Student: The target is a serine/threonine-protein phosphatase from Pentapetalae, and the chain used may be only one domain of it.
Target sequence: MLTCAEEPSMIEHDVWELIISIFVITSGDIHGQYSDLLRLFEYGGFPPKSNYLFLGDYVDRGKQSLETICLLLAYKIKYPENFFLLRGNHECASINRIYGFYDECKRRFNVKLWKAFTDCFNCLPVAALVDDKILCMHGGLSPELNNLDQIRSLPRPTAIPDTGLLCDLLWSDPGKDVKDGNE
Starting binder sequence: MIDIKFKIVERFTNSDGGTIVKVEFEAKDPDNPDAETRKATMPMQFDADEDEEEIEEILELFADVMESVLNQ

Folding the sequences together gives this model.
Amino acid sequence: MLTCAEEPSMIEHDVWELIISIFVITSGDIHGQYSDLLRLFEYGGFPPKSNYLFLGDYVDRGKQSLETICLLLAYKIKYPENFFLLRGNHECASINRIYGFYDECKRRFNVKLWKAFTDCFNCLPVAALVDDKILCMHGGLSPELNNLDQIRSLPRPTAIPDTGLLCDLLWSDPGKDVKDGNE
Amino acid sequence: MIDIKFKIVERFTNSDGGTIVKVEFEAKDPDNPDAETRKATMPMQFDADEDEEEIEEILELFADVMESVLNQ
């Protein structure tokens, strides 16, 4: 049950999209490459010197997914108005069960930890609107996307479907669809 | 050394029957007293079959692991 005055879209807004009105550095895939993340911060400025929007895919493939995601979450905790994290397709249990993160969690700690990260990842927003103009997302535009309210109206999923708007936002090729607030 | 603490500040049920909790995390750096303690509330979604005790155990594990990883 919501704890404040009831508004039908409040939980969807809190989970599905970010509204960002400050200048941010945007960054794409990291995939457990912790030294690359540290190098990005050395170059762009460690929080809070610079503000950041990360577009997902923090885990899998690289050797230090835990260091990567833990540092990003710690900065989100410490600087919540200056540090923003979107959900990528690898922030999903069915994918990161296969491509390295589950194994890293199990080897260094336990499977309960992997489940805890799944619970966190399920709440990451899937899109951000920067300066009311620039729509940012991990994947790209969907043929089904006609207006931004469709993103707000997505049912709250615990899993990512095989087709449709949410799948397209996460699985489309990033970087091809950087547009100022449409499509 | 970074200390991570948490407290659940709100609960509600999503449309799938799962539980969303708003968790207030606090990160302290006792070695840097000028870096004031900051608090952030993050939503976390738990499955419908996870009871309150399991949610608290998972949050404790999460905070402990973040401390362990960030302090090495």
């Amino acid at each position: 049950m919501l704890t404040c005055a009831e508004e039908p879209s409040m939980i969807e807004h809190d989970v599905w999209e970010l509204i960002i009105s400050i200048f941010v550095i945007t960054s794409g895939d990291i995939h457990g490459q912790y030294s690359d993340l540290l190098r990005l911060f050395e170059y762009g400025g460690f929080p809070p010197k610079s503000n950041y929007l990360f577009l997902g895919d923090y885990v899998d493939r690289g050797k230090q997914s835990l260091e990567t995601i833990c540092l990003l979450l710690a900065y989100k905790i410490k600087y919540p108005e200056n540090f923003f994290l979107l959900r990528g397709n690898h922030e999903c249990a069915s994918i990161n069960r296969i491509y390295g993160f589950y194994d890293e969690c199990k080897r260094r700690f336990n499977v309960k930890l992997w489940k805890a990260f799944t619970d966190c990842f399920n709440c990451l927003p899937v899109a951000a609107l920067v300066d009311d103009k620039i729509l940012c997302m991990h994947g790209g535009l969907s043929p089904e996307l006609n207006n931004l309210d469709q993103i707000r109206s997505l049912p709250r999923p615990t899993a990512i479907p095989d087709t449709g708007l949410l799948c397209d936002l996460l699985w489309s090729d990033p970087g091809k669809d950087v547009k100022d607030g449409n499509e | 050394m970074i200390d991570i603490k948490f407290k659940i500040v709100e609960r509600f049920t999503n449309s799938d029957g799962g539980t969303i909790v708003k968790v207030e995390f606090e990160a302290k750096d006792p070695d840097n007293p000028d870096a004031e303690t900051r608090k952030a509330t993050m939503p976390m979604q738990f499955d419908a079959d996870e009871d309150e005790e399991e949610i608290e155990e998972i949050l404790e594990l999460f905070a402990d692991v973040m401390e362990s990883v960030l302090n090495q």
All structures and binding effects discussed here are computed estimates, and only experiments could confirm them. The first variant is M44K/L61T. On the binder, Met44 on strand 3 becomes lysine and Leu61 on helix 1 becomes threonine. What happens?

Tutor: The predicted effect is negative, so the parent sequence stays as it is. In the parent, Met44 rests against the target's Asp119 and Cys120, while Leu61 covers the target's Lys112 and Leu113. Neither new side chain settles into a reliable position in the model. Both mutations give up greasy surface, which may be the cause, but this variant can't divide the blame between them.

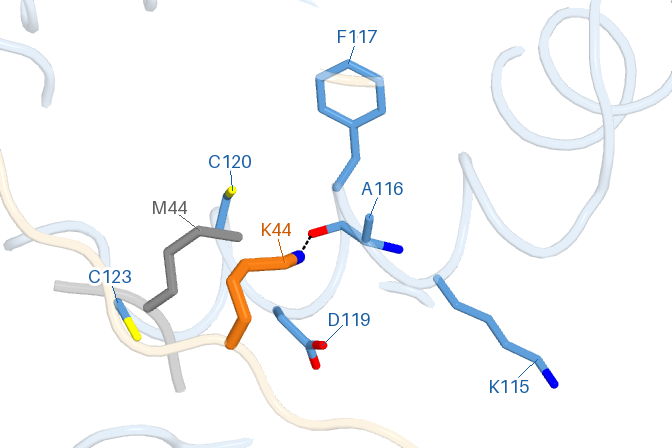
Close-up of M44K, with the old side chain in gray, the new one in orange and the target's Lys115, Ala116, Phe117, Asp119, Cys120 and Cys123 in blue. Here and below, any dashes link polar atoms that lie close in one sampled model; a bond that most other predictions lack is treated as absent in the text.

Student: Next is F25Q, on strand 2 of the binder. It trades an aromatic ring for a polar amide.

Tutor: That variant is inferior by the score, and Phe25 is kept. The phenylalanine lies against the target's Ile77, whereas the glutamine has no dependable placement. A likely reason is that a polar amide is a poor partner for an isoleucine side chain.

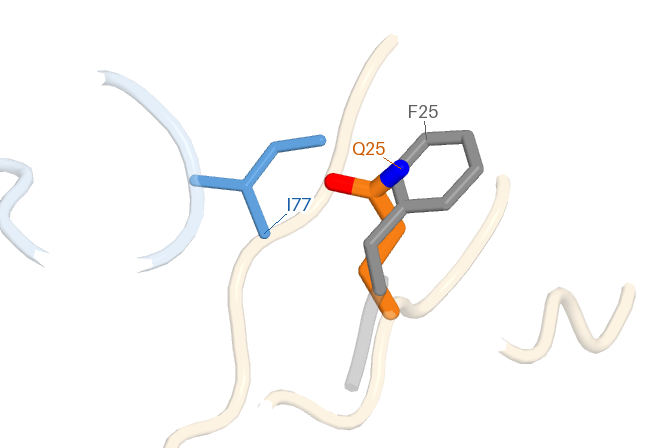
Close-up of F25Q beside the target's Ile77.

Student: What about L61K alone? It puts a positive charge on helix 1 of the binder.

Tutor: Predicted binding is reduced, and the parent sequence keeps Leu61. That leucine sits over the target's Lys112 and Leu113, and the model can't place the lysine with any certainty. Putting a positive charge near Lys112, which is also positive, probably costs something, as does losing the greasy contact with Leu113.

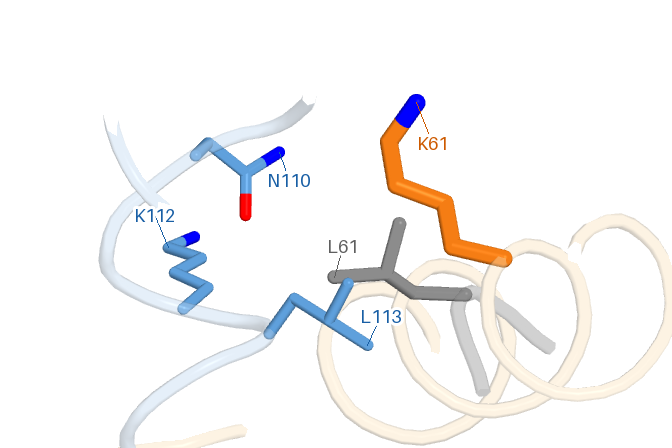
Close-up of L61K with the target's Asn110, Lys112 and Leu113.

Student: Then M42L, on strand 3, where one hydrophobic side chain replaces another.

Tutor: Here the modelled interaction gets stronger, so M42L is carried forward into the parent sequence. The binder's Met42 touches the target's Ile77, and Leu42 leans on the neighboring Lys76 instead. That shift doesn't obviously explain the gain. All it shows is that a branched hydrophobic side chain is accepted here.

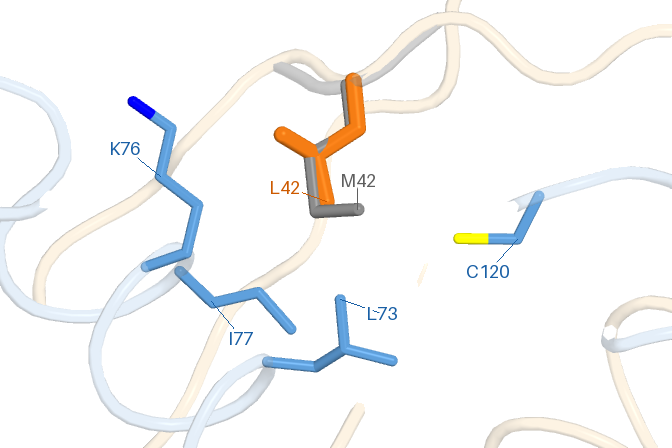
Close-up of M42L with the target's Leu73, Lys76, Ile77 and Cys120.

Student: With Leu42 in place, consider F12S on strand 1. A large ring becomes a very small polar side chain.

Tutor: The score puts this one below the parent, which retains Phe12. The ring rests on the target's Met10, near the start of the target chain, and the model finds no firm position for the serine. Serine is probably too small and too polar to replace that contact.

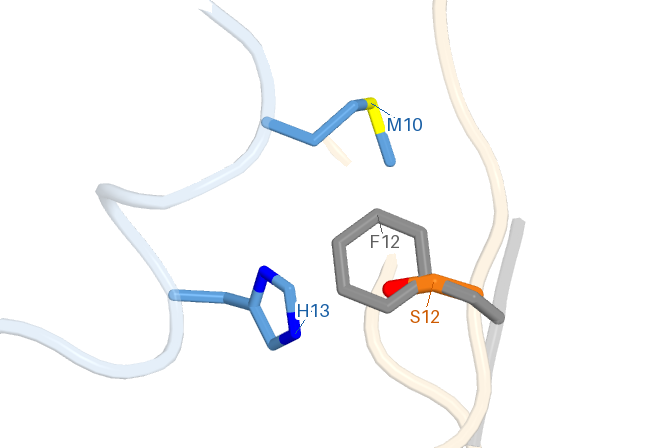
Close-up of F12S, laid onto the parent's pose, with the target's Met10 and His13.

Student: R38H is also on strand 3. Arginine gives way to histidine, which is smaller and less strongly basic.

Tutor: By the predictions, binding is improved by a large margin, and R38H joins the parent sequence. Arg38 lies along the target's Lys78. His38 stays against Lys78, reaches Tyr79 as well, and its side chain forms a hydrogen bond to the backbone of Lys78. The gain plausibly comes from easing the repulsion between two positive side chains while adding that bond.

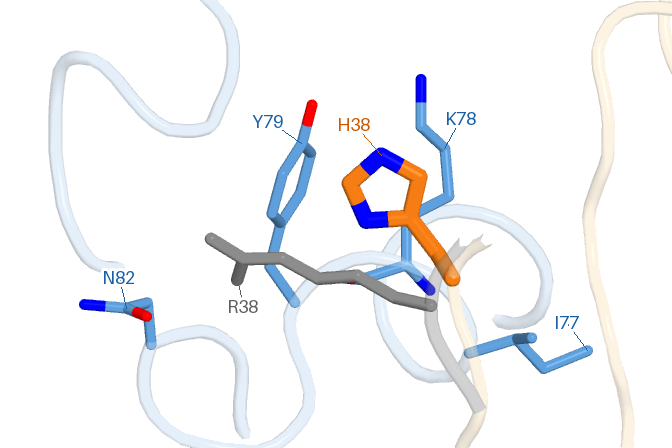
Close-up of R38H with the target's Ile77, Lys78, Tyr79 and Asn82.

Student: Now a pair, M44F/I58S. Strand 3 gains an aromatic ring, and helix 1 swaps isoleucine for serine.

Tutor: As a pair they are superior by the score, and both go into the parent sequence. Phe44 keeps Met44's contacts with the target's Asp119 and Cys120. At position 58, isoleucine sits against the target's Ala116, while serine only grazes Ala116 and Asp119. Elsewhere, the binder's Phe62 picks up Ala116 and its Leu42 loses Lys76. Phe62 may make up for some of the lost isoleucine contact, but nothing here shows which mutation brings the gain.

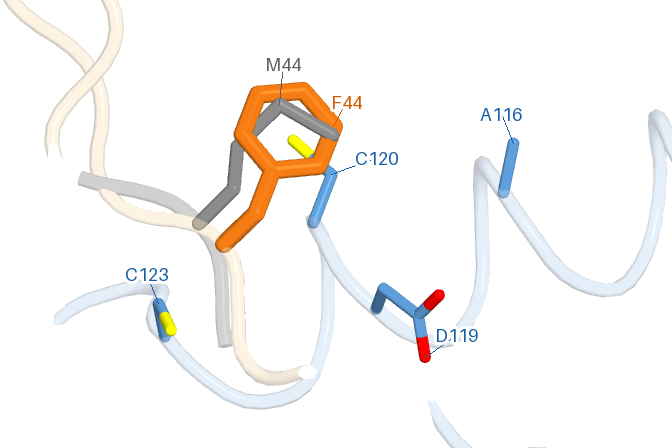
Close-up of M44F with the target's Ala116, Asp119, Cys120 and Cys123.

Student: The parent sequence now carries M42L, R38H, M44F and I58S. What does A27I do on strand 2, where the side chain grows considerably?

Tutor: Predicted binding is essentially unchanged, so Ala27 stays. The alanine has only slight contact with the target's Ile77 and Lys78. Isoleucine sits firmly against both and adds Ala74, and the binder's Leu42 also gains Ile77. The extra contact earns no predicted benefit, and the contacts don't say why.

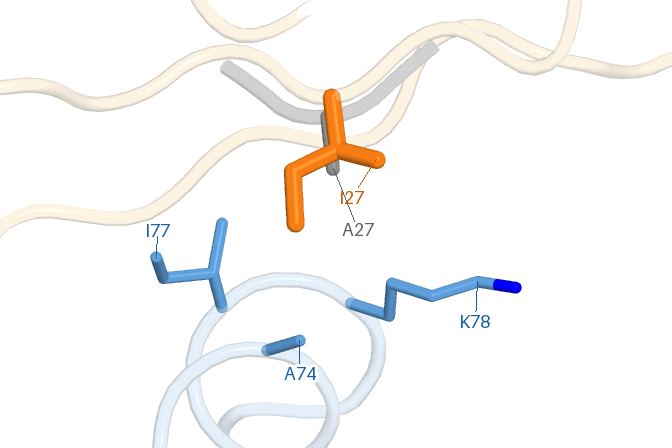
Close-up of A27I with the target's Ala74, Ile77 and Lys78.

Student: Back to position 12 on strand 1, this time with F12Y. The ring stays and a hydroxyl is added.

Tutor: The score hardly moves, and the parent sequence keeps phenylalanine. In the current parent, Phe12 rests on the target's His13, while Tyr12 makes only light contact with Met10 and Asp14. Away from the mutation, the binder's Gln45 meets the target's Arg156, and its Glu57 forms a salt bridge with Lys112. Those gains may offset the looser ring.

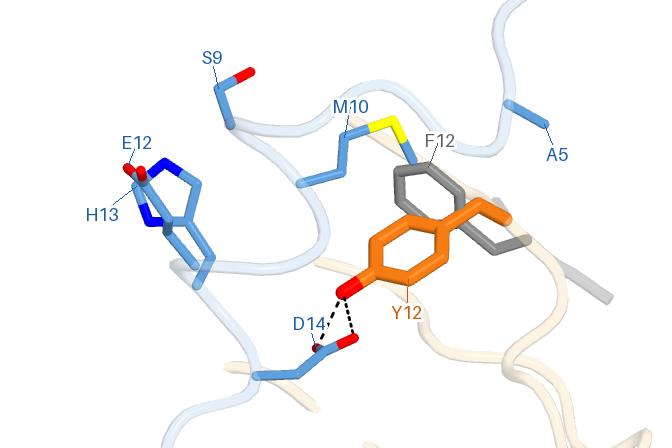
Close-up of F12Y with the target's Ala5, Ser9, Met10, Glu12, His13 and Asp14.

Student: E10Q, also on strand 1, removes a negative charge. Does that matter?

Tutor: It makes no real difference to the prediction, and Glu10 remains. Neither the glutamate nor the glutamine holds a steady contact with the target, which probably explains why so little changes.

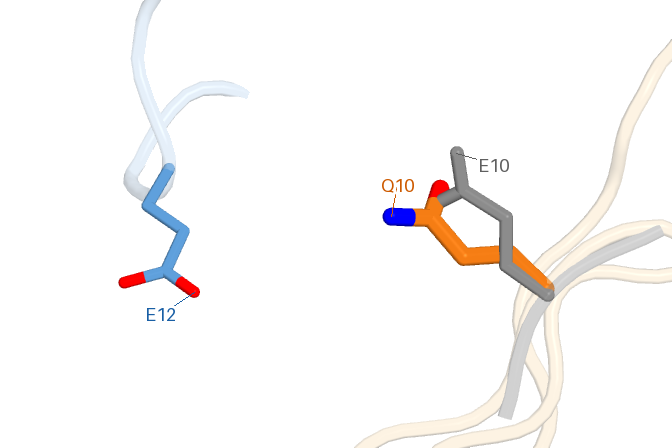
Close-up of E10Q with the target's Glu12.

Student: On helix 1, V69I adds a single carbon to a hydrophobic side chain.

Tutor: The two sequences come out level, so Val69 is kept. Valine and isoleucine both lie against the target's Leu66, Glu67, Cys70 and Phe109. The variant also gains a salt bridge between the binder's Glu57 and the target's Lys112, and its Leu70 reaches Ala74, yet the score doesn't reward either. The site seems to accept both branched side chains.

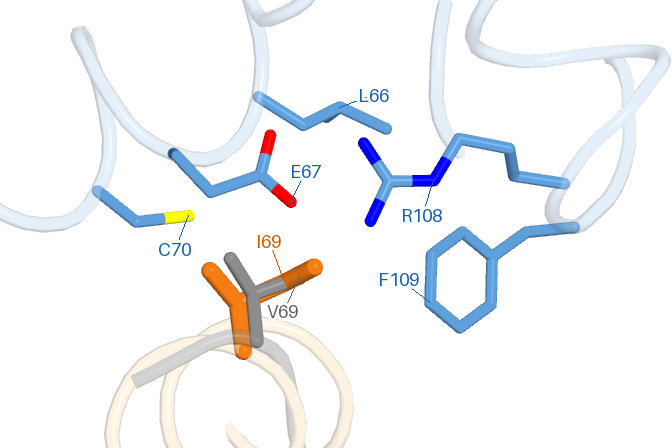
Close-up of V69I with the target's Leu66, Glu67, Cys70, Arg108 and Phe109.

Student: M66I, one helical turn earlier, replaces a long flexible side chain with a shorter branched one.

Tutor: No clear change is predicted, and Met66 stays. Methionine touches the target's Cys70, Leu73 and Ala74. Isoleucine keeps the first two and loses Ala74, while the binder's Glu57 gains a salt bridge with Lys112. Enough hydrophobic contact may survive to keep the two level.

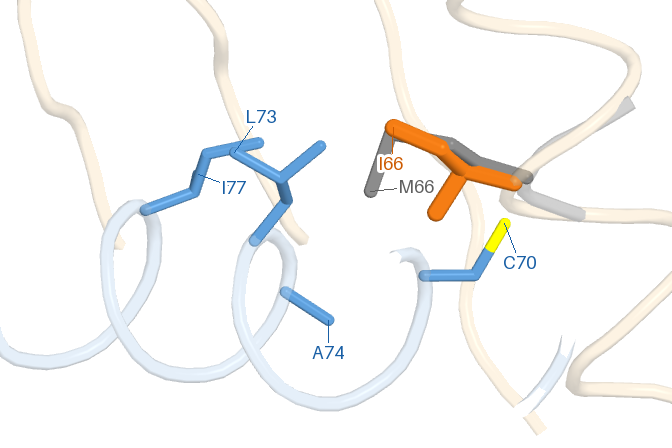
Close-up of M66I with the target's Cys70, Leu73, Ala74 and Ile77.

Student: Suppose two of these are combined as F12Y/V69I, on strand 1 and helix 1.

Tutor: Together they leave the predicted effect neutral, just as each does alone, and neither is adopted. Tyr12 has no lasting contact with the target, whereas Phe12 sits against His13. Ile69 repeats all of Val69's contacts, and the binder's Leu70 again gains Ala74. The loss at one end and the gain at the other may roughly cancel.

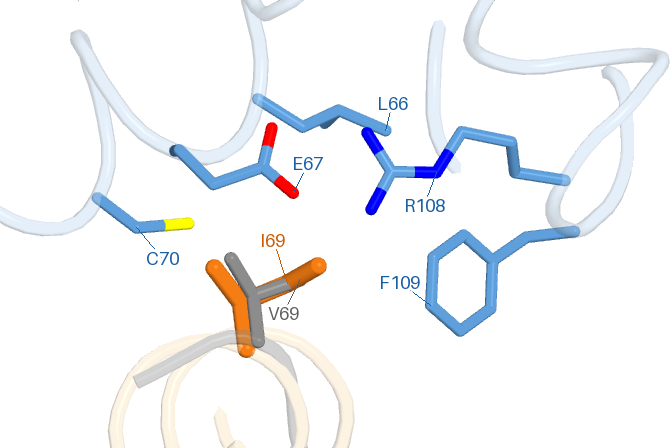
Close-up of V69I from the F12Y/V69I variant, with the target's Leu66, Glu67, Cys70, Arg108 and Phe109.

Student: S68I, still on helix 1, turns a small polar residue into a hydrophobic one.

Tutor: By the score it matches the parent sequence, which keeps Ser68. The serine only brushes the target's Phe109, while isoleucine rests properly against it, and the binder's Leu70 adds Ala74. As with A27I, more hydrophobic contact brings no predicted gain, and the contacts leave that unexplained.

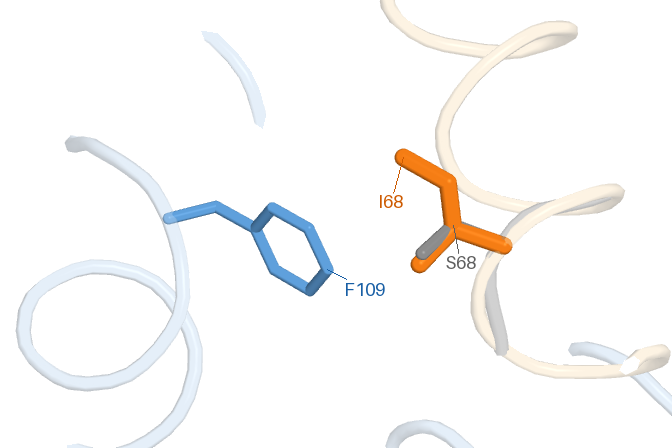
Close-up of S68I with the target's Phe109.

Student: Q45N shortens an amide side chain on strand 3.

Tutor: Predicted binding holds steady, and Gln45 remains. At this position the binder's backbone hydrogen-bonds to the backbone of the target's Asp119, and asparagine preserves that link. That probably explains the tolerance, since the bond doesn't use the side chain. Nearby, the binder's Asp47 comes uncomfortably close to Asp119, which is also negative, while Glu57 gains a salt bridge with Lys112.

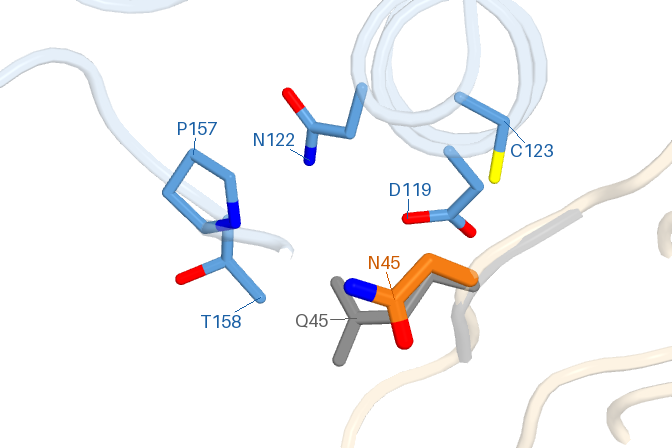
Close-up of Q45N with the target's Asp119, Asn122, Cys123, Pro157 and Thr158.

Student: L70F, near the end of helix 1, exchanges leucine for a bulkier aromatic ring.

Tutor: The modelled interaction gets much weaker, so Leu70 stays. Leucine sits against the target's Cys70 and Leu71. Phenylalanine keeps Leu71 but trades Cys70 for Ala74, and the binder's Val69 loses Leu66. Leu42 and Met66 both gain Ile77, without rescuing the score. The ring may simply be too large for this spot.

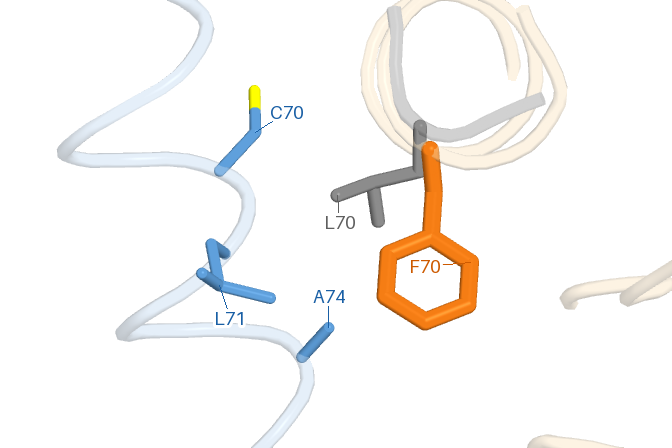
Close-up of L70F with the target's Cys70, Leu71 and Ala74.

Student: V65I is another one-carbon extension on helix 1, like V69I. How does it compare?

Tutor: It is far inferior by the score, and Val65 is retained. The valine rests against the target's Phe109 and Leu113, but the model gives isoleucine no trustworthy position. There may be little spare room here, though the contacts can't confirm that.

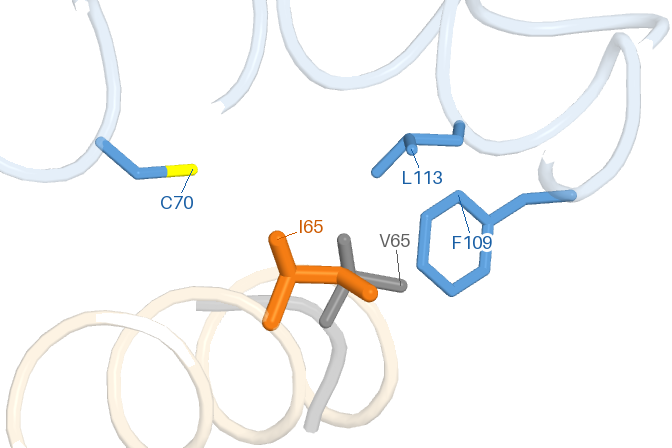
Close-up of V65I with the target's Cys70, Phe109 and Leu113.

Student: And H38N, which returns to strand 3 and replaces the histidine with a smaller, uncharged amide?

Tutor: The prediction is about the same, so His38 stays. Asparagine's side chain also hydrogen-bonds to the backbone of the target's Lys78, though it rests on Pro80 rather than on Lys78 itself. The binder's Met66 gains Ile77. Keeping the hydrogen bond probably matters more here than the ring.

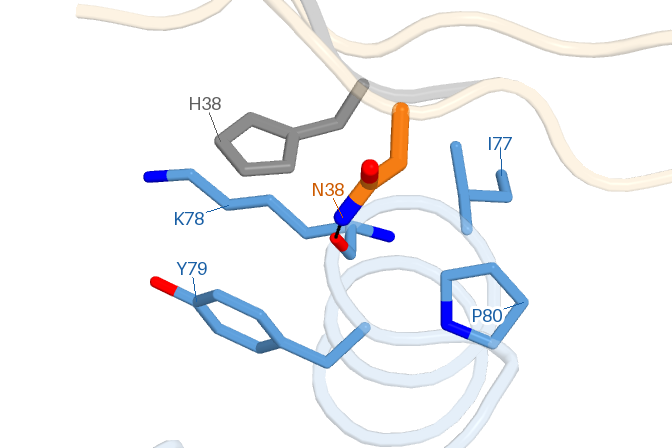
Close-up of H38N with the target's Ile77, Lys78, Tyr79 and Pro80.

Student: Which sequence is the overall best, then?

Tutor: It is the parent sequence carrying M42L, R38H, M44F and I58S, with predicted binding far better than that of the starting sequence.
Final binder sequence: MIDIKFKIVERFTNSDGGTIVKVEFEAKDPDNPDAETHKATLPFQFDADEDEEEIEESLELFADVMESVLNQ

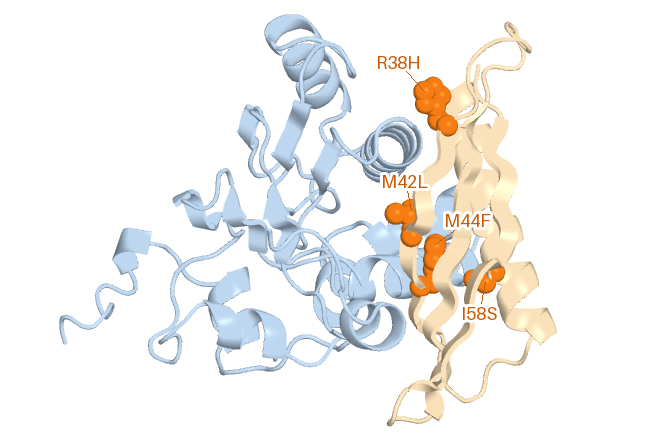
The whole final complex, with the target in pale blue, the binder in pale orange and the side chains that differ from the start shown as orange spheres.

Student: What does this target want from a binder?

Tutor: The predictions favor a hydrophobic face on helix 1, set against the target's helices. Leu61 should stay greasy, since lysine is inferior there. Val65 and Leu70 look the least forgiving: isoleucine at 65 and phenylalanine at 70 both cost a great deal. Positions 66 and 69 are looser, accepting methionine or isoleucine and valine or isoleucine respectively.

On the strands, Phe25 suits the target's Ile77 and glutamine does not. Leucine is preferred to methionine at 42. Position 12 takes phenylalanine or tyrosine but not serine. Phenylalanine at 44 belongs to a winning pair, so its own share is uncertain, as is that of serine at 58. Lysine at 44 was tried only alongside L61T, so its cost is equally unclear.

Position 38 wants a side chain that hydrogen-bonds to the backbone of the target's Lys78. Histidine and asparagine both do, and the arginine they replace is best avoided beside that lysine. At 45, the backbone bond to Asp119 matters more than the choice between glutamine and asparagine.

The target's Lys112 and Lys115 should suit acidic partners. In the final model, the binder's Asp47 and Glu50 both pair with Lys115, although no mutation tests them, and Glu50 also lies close to the like-charged Asp119. Finally, added bulk is no guarantee: isoleucine at 27 or 68 makes more contact without any predicted gain.